The target is a phage tail assembly protein from Pseudoalteromonas.

Target sequence: MSKPEFKTVKLETPIARGEKTIEEIQLRKPKAGELRGLSLSDLLNLDVNAVTALLPRISDPILTKHDIDDLELDNLVTLAGEAANFFVPKSLKV

Starting nanobody, numbered sequentially along the chain: QVQLVESGGGLVQAGGSLRLSCAASGSLSRFILTGWYRQAPGKQRELVAAISRLGRTFYADSVKGRFTLSRDNAKNTVYLQMNSLKPEDTAVYYCNVKLEENYWGQGTQVTVSS

Co-folded model of the target and the binder:
Amino acid sequence: MSKPEFKTVKLETPIARGEKTIEEIQLRKPKAGELRGLSLSDLLNLDVNAVTALLPRISDPILTKHDIDDLELDNLVTLAGEAANFFVPKSLKV
Amino acid sequence: QVQLVESGGGLVQAGGSLRLSCAASGSLSRFILTGWYRQAPGKQRELVAAISRLGRTFYADSVKGRFTLSRDNAKNTVYLQMNSLKPEDTAVYYCNVKLEENYWGQGTQVTVSS
Repeated sequence: MSKPEFKTVKLETPIARGEKTIEEIQLRKPKAGELRGLSLSDLLNLDVNAVTALLPRISDPILTKHDIDDLELDNLVTLAGEAANFFVPKSLKV
Repeated sequence: QVQLVESGGGLVQAGGSLRLSCAASGSLSRFILTGWYRQAPGKQRELVAAISRLGRTFYADSVKGRFTLSRDNAKNTVYLQMNSLKPEDTAVYYCNVKLEENYWGQGTQVTVSS
């Protein structure tokens, strides 16, 4: 039995969405089906196309493709790195 | 525990070059991201350059074409070659590596005089 795993990501540069700002994004650990069509090596290597496809599937609030295309580099690298962290083998984390 | 030791900072004339080094106490090939951030007085710390596990590089627009990030996994060292330096590049430069957590070096001062 598996349970959802979440990571709260604090953004250095809040995202403006209309008059609101988004200062944190929750990322959920992807399920196998959500990786369909995506290369694990592309995700671990922070490939922009792979990240842009994955983030909308696992982010809350949902990041659309347009949101991701407009991200400041700092935010993109931070979000992509946290998403990739879900796939790092435990043996490498020590 | 990861220890990061930066070196290579200093004072340089505009148009000059510097190479920053960051030696890690552990294998750099394990980190999702390795790179450099910088912080000028009164400003937010900003990403300068990062390299992913398999070698993909990211550069801030302000340094693209002038700075080159490279990594030597055998020496567990990451380098930032800074060419065509400008006074606005003046900052404390921090080495950073990411796995589950972020690990930071102590910072090395880069000062570019006009």

Every structure and binding effect described here is a computational prediction, not a measurement.

## Design 1: positions 32 and 98

Following I to V at position 32 in CDR1 and K to L at position 98 in CDR3, the binder's predicted affinity increases over the start. V32 lies against target A84, N85 and V88, as isoleucine does. L98 gives up the salt bridge to target E82 but rests on both G81 and E82. Binder L99 gains a backbone hydrogen bond to target N85, while binder E100 stops packing against target K93.

Leucine may suit the helix surface left open by glycine, although neither substitution can be credited alone. This design becomes the template, the best sequence so far, on which further substitutions are made.

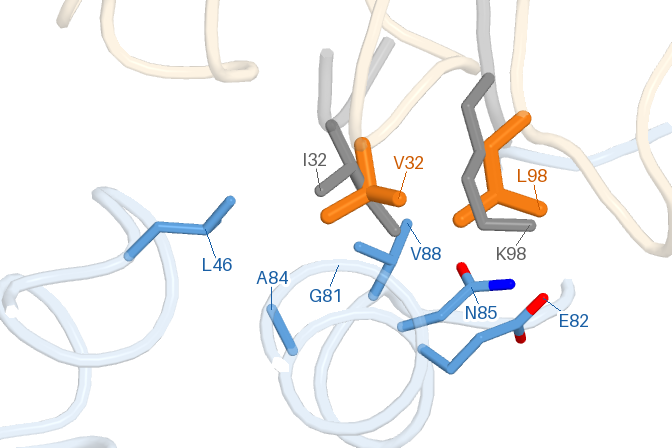
I to V at position 32 and K to L at position 98, with old side chains gray, new ones orange and target residues, including G81, E82 and V88, blue. Only one of the repeated predictions is pictured each time, with dashes for its possible hydrogen bonds; the description keeps to bonds found in a majority of the models.

## Design 2: position 98

Introducing L to Q at position 98 decreases predicted affinity. Glutamine keeps the packing against target G81 and E82 and adds a hydrogen bond to E82, but binder V32 loses target V88. The polar bond apparently does not repay the loss of nonpolar contact, and leucine stays.

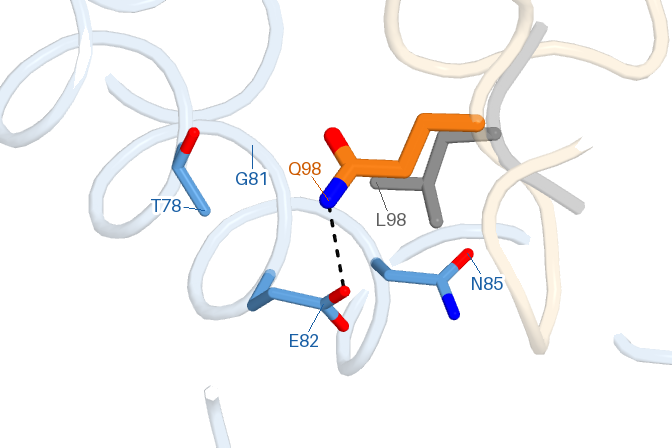
L to Q at position 98, with target T78, G81, E82 and N85.

## Design 3: position 55

Following G to V at position 55 in CDR2, the binder is expected to bind far more weakly. Glycine only grazes target N45, yet with valine the complex cannot be modelled reliably. The loop may need a backbone shape that glycine adopts easily, so the cause could lie within the binder itself.

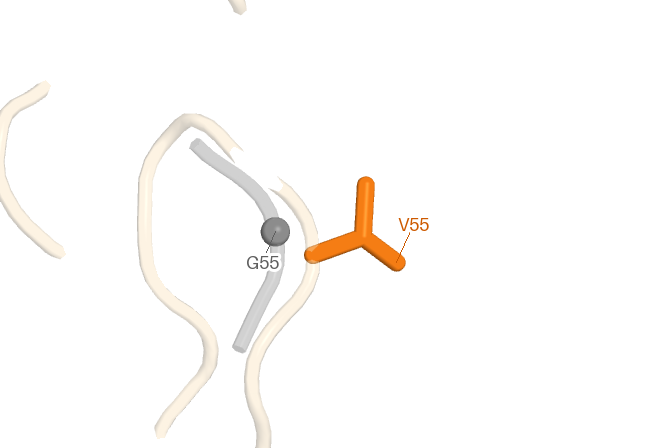
G to V at position 55, with no target residue near enough to be drawn.

## Design 4: position 98

The substitution of L to H at position 98 amounts to a predicted loss for binding. Histidine packs against target E82 and hydrogen-bonds to it, but leaves G81, and binder V32 again loses target V88. New contacts from binder R56, L99 and E100 do not appear to compensate. As with glutamine, a polar group seems a poor exchange for leucine.

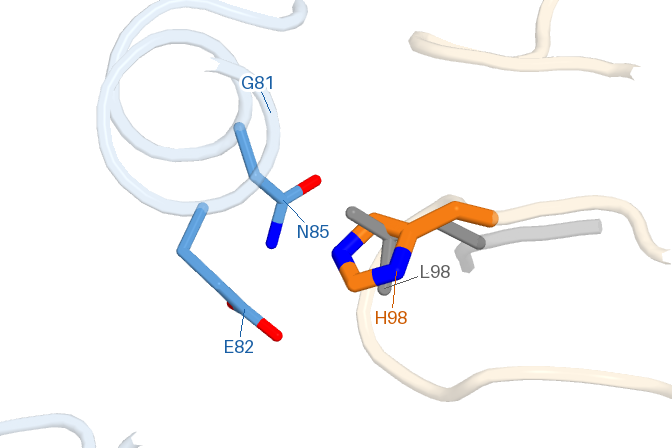
L to H at position 98, with target G81, E82 and N85.

## Design 5: positions 32 and 98

The variant with V to Y at position 32 and L to N at position 98 is predicted to be a far worse binder than the template. No dependable structure emerges, so its contacts are unknown. Tyrosine may crowd the site that valine occupies beside target A84, N85 and V88, and asparagine is shorter and more polar than leucine, but their effects cannot be separated.

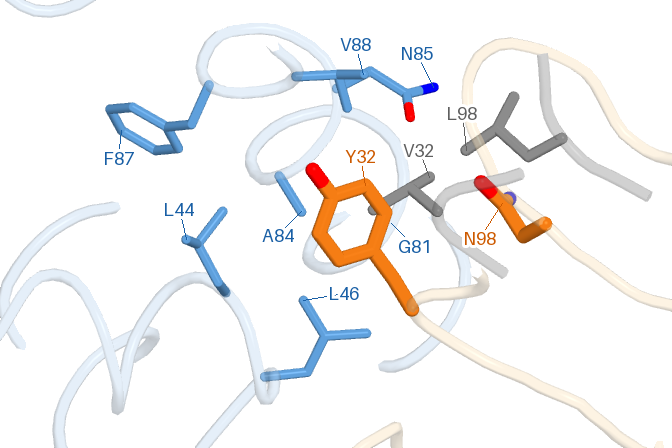
V to Y at position 32 and L to N at position 98, with target residues including G81, A84, N85 and V88.

## Design 6: position 56

Where R to K is made at position 56 in CDR2, computed affinity climbs. Both residues lie against target N45 and both carry a positive charge, so the contacts do not explain the gain. The smaller end group of lysine may be easier to accommodate. K56 enters the template.

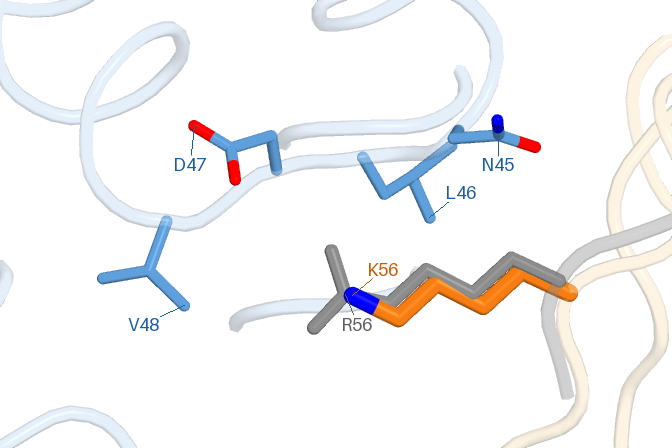
R to K at position 56, with target N45, L46, D47 and V48.

## Design 7: position 53

Predicted affinity following R to M at position 53 in CDR2 increases relative to the template. Each side chain meets target V88. Methionine is flexible like arginine but uncharged, which plausibly makes it a better neighbor for a nonpolar valine. M53 is carried forward.

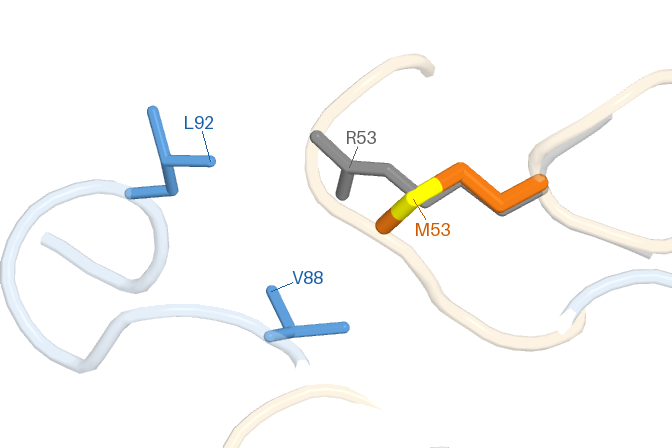
R to M at position 53, with target V88 and L92.

## Design 8: position 98

Introducing L to Q at position 98 into the updated template greatly decreases predicted affinity. Glutamine still touches target G81 but replaces packing against E82 with a hydrogen bond. Binder V32, L33 and Q44 lose contacts with target V88, G81 and T13, respectively. A new salt bridge from binder E100 to target K93 seems unable to offset this wider loosening.

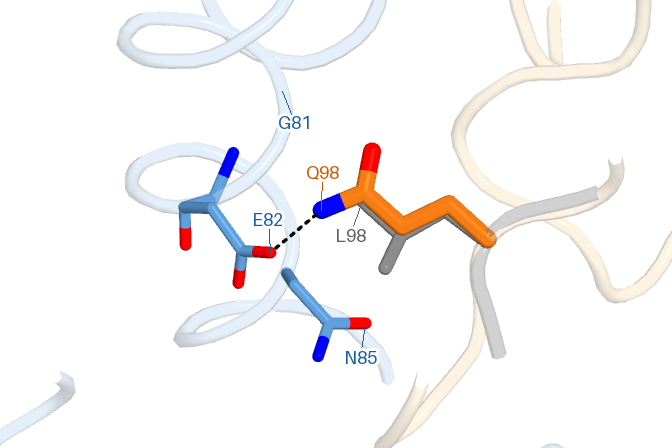
L to Q at position 98, with target G81, E82 and N85.

## Design 9: position 102

Following N to T at position 102 in CDR3, the binder is expected to bind about as strongly as before. Both residues only brush target E82, which suggests that little depends on this exchange of small polar groups. Binder R30 gains contact with target L92 without evident benefit, and the template keeps N102.

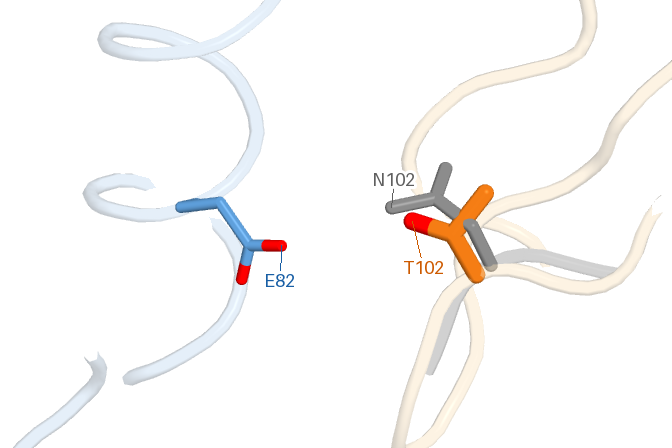
N to T at position 102, with target E82.

## Design 10: position 53

The substitution of M to V at position 53 represents a large predicted loss for binding. Valine touches target L44 in place of V88. Nonpolar character alone therefore seems insufficient: methionine and arginine both reach V88, whereas the short, branched valine apparently cannot.

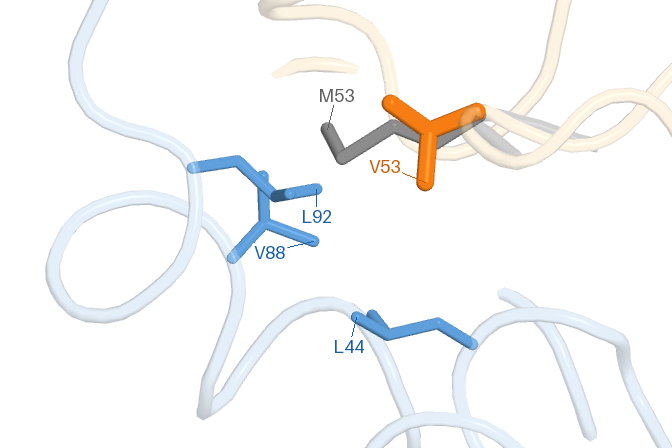
M to V at position 53, with target L44, V88 and L92.

## Design 11: position 58

The variant with F to I at position 58 in CDR2 is computed to be about as good a binder as the template. Isoleucine retains target L46 and V77 and adds L73, while binder L33 loses its contact with V77. This hydrophobic patch appears to accept an aliphatic side chain as readily as a ring. The template retains F58.

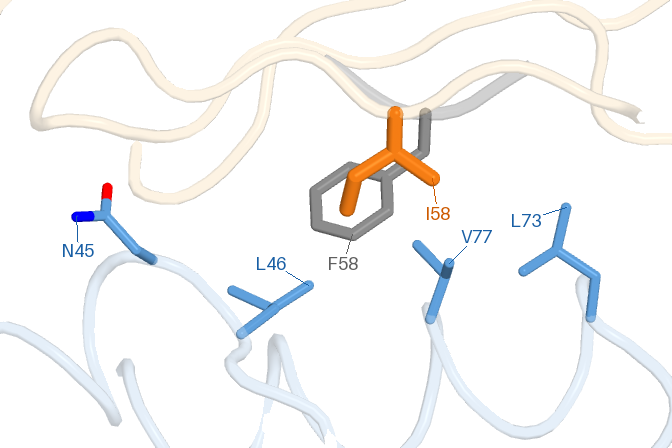
F to I at position 58, with target N45, L46, L73 and V77.

## Design 12: positions 32 and 58

Where V to M at position 32 and F to Y at position 58 are made together, predicted affinity falls steeply. Methionine keeps target G81 and N85 and reaches L44 and A84, but loses V88. Tyrosine preserves the packing against target L46 and V77 and adds a hydrogen bond to the backbone of N45. Binder Q44 loses its bond to target T13. Extra length at 32 or a hydroxyl beside the hydrophobic patch could each be responsible.

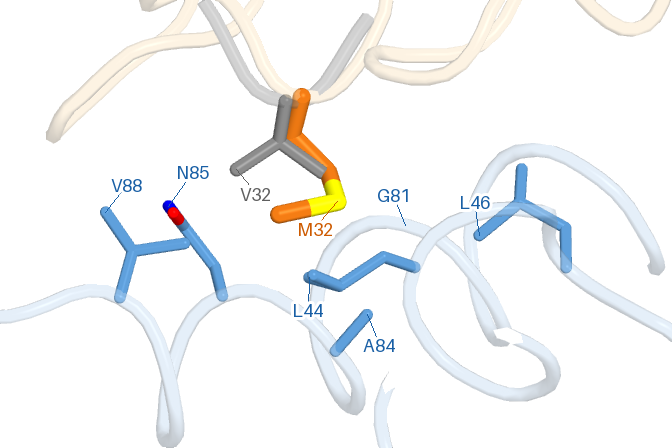
V to M at position 32, with target residues including L44, G81, A84, N85 and V88.

## Design 13: positions 53 and 98

Predicted affinity following M to R at position 53 and L to Y at position 98 decreases sharply relative to the template. The binder shifts on the target. Arginine keeps target V88 and adds hydrogen bonds to N85 and the backbone of L92, while tyrosine trades target G81 for T78 and bonds to E82. Binder V32 loses target V88, and binder L33 loses target L46 and G81. The new polar bonds seem to come at the expense of CDR1 packing, though the share of each substitution is unknown.

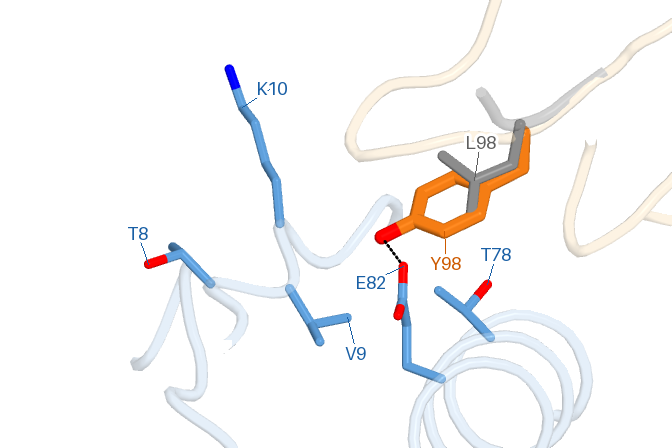
L to Y at position 98, with the old binder laid onto the new pose and target residues including K10, T78 and E82.

## Design 14: positions 30 and 33

Introducing R to S at position 30 and L to M at position 33, both in CDR1, decreases predicted affinity. Arginine hydrogen-bonds to the backbone of target V94, whereas the short serine scarcely reaches L92. Methionine keeps target L46 but gives up leucine's contacts with V77 and G81. Either loss could account for the decline.

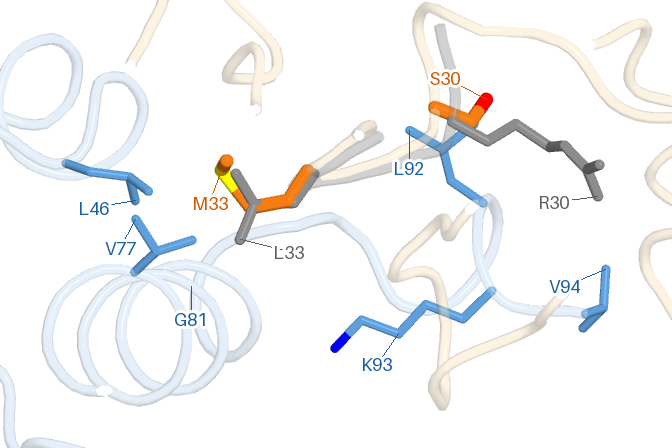
R to S at position 30 and L to M at position 33, with target residues including L46, V77, G81, L92 and V94.

## Design 15: positions 55 and 98

Following G to S at position 55 and L to I at position 98, the binder is expected to bind far more weakly. Serine finds no stable partner on the target. Isoleucine leaves target G81 and E82 and only skims V77, and binder Q44 loses its hydrogen bonds to target E12 and T13. Strain in CDR2 and a poorer fit in CDR3 may both contribute.

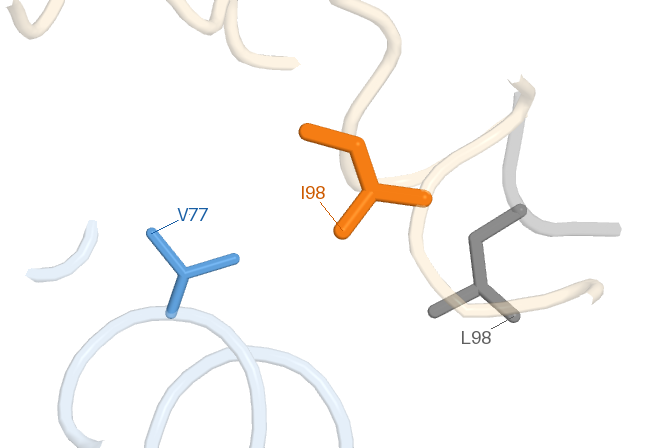
L to I at position 98, with target V77 and the old binder laid onto the new pose.

## Design 16: position 56

The substitution of K to S at position 56 is essentially neutral for predicted binding. Serine stays against target N45 and adds hydrogen bonds to it through both backbone and side chain. Such bonds may merely replace those made with water, and a positive charge appears dispensable here. K56 remains in the template.

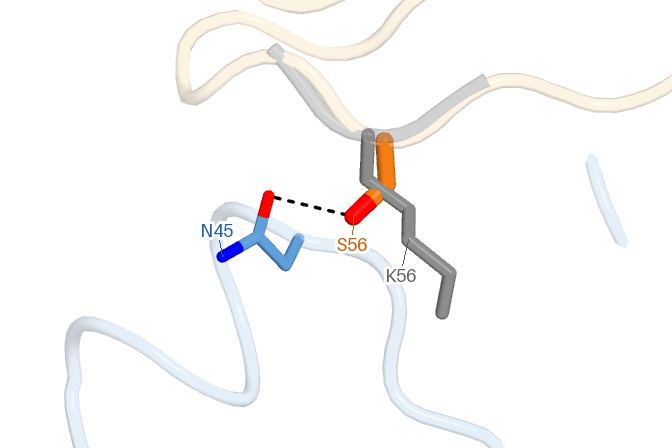
K to S at position 56, with target N45.

## Design 17: position 98

The variant with L to I at position 98 alone is predicted to be a worse binder than the template. Isoleucine settles against target V77 instead of G81 and E82, and binder V32 and L33 also lose target G81. Since the two side chains are nonpolar isomers, branching next to the backbone is the likely difficulty. The loss is smaller than in design 15, suggesting that serine at 55 carries its own cost.

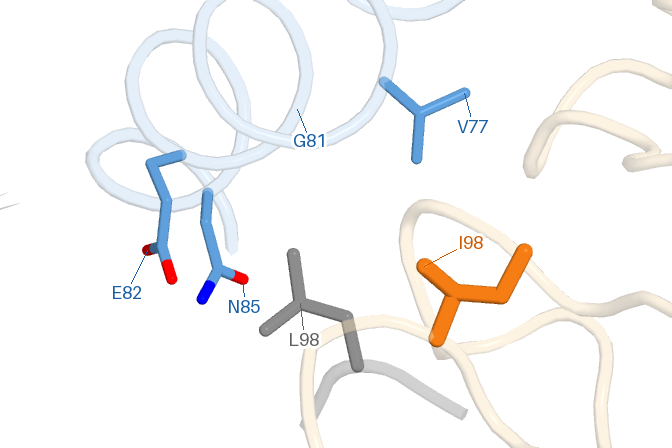
L to I at position 98, with target V77, G81, E82 and N85.

## The resulting binder and its interface

The best overall is design 7, predicted to bind far more strongly than the start. It carries I to V at position 32, R to M at position 53, R to K at position 56 and K to L at position 98.

Final sequence: QVQLVESGGGLVQAGGSLRLSCAASGSLSRFVLTGWYRQAPGKQRELVAAISMLGKTFYADSVKGRFTLSRDNAKNTVYLQMNSLKPEDTAVYYCNVLLEENYWGQGTQVTVSS

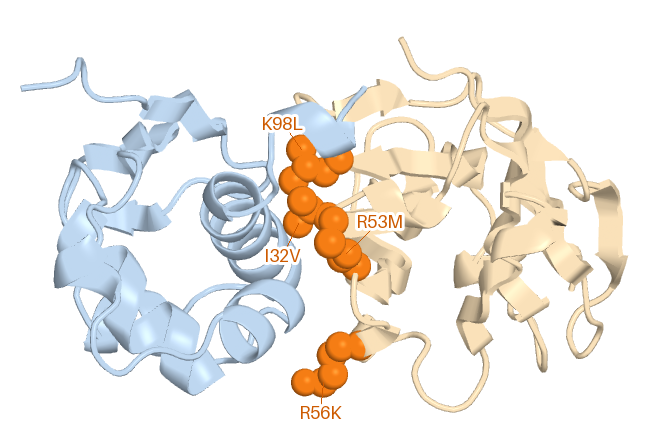
The final complex, with the target pale blue, the binder pale orange and the side chains that differ from the start as orange spheres.

The predictions favor closely fitting nonpolar side chains along the target surface from L73 to V88. Binder L98, V32 and L33 gather around target G81, and a long, uncharged side chain at 53 joins V32 against target V88. Binder L47 and F58 cover the patch formed by target L46, L73 and V77, with isoleucine also acceptable at 58. Polar contacts surround this core: binder S52 with target N45, binder Q44 and R45 with target E12, binder R30 with target V94, and the backbone of binder L99 with target N85. Lysine or serine serves at 56, and asparagine or threonine at 102.

The predictions disfavor polar residues or isoleucine at 98, a short branched residue at 53 and replacement of glycine at 55. Larger residues at 32 and changes at 30 and 33 also fare poorly, although they appear only in paired substitutions. Above all, they favor preserving the packing around target G81 and V88 over adding hydrogen bonds or salt bridges at its expense.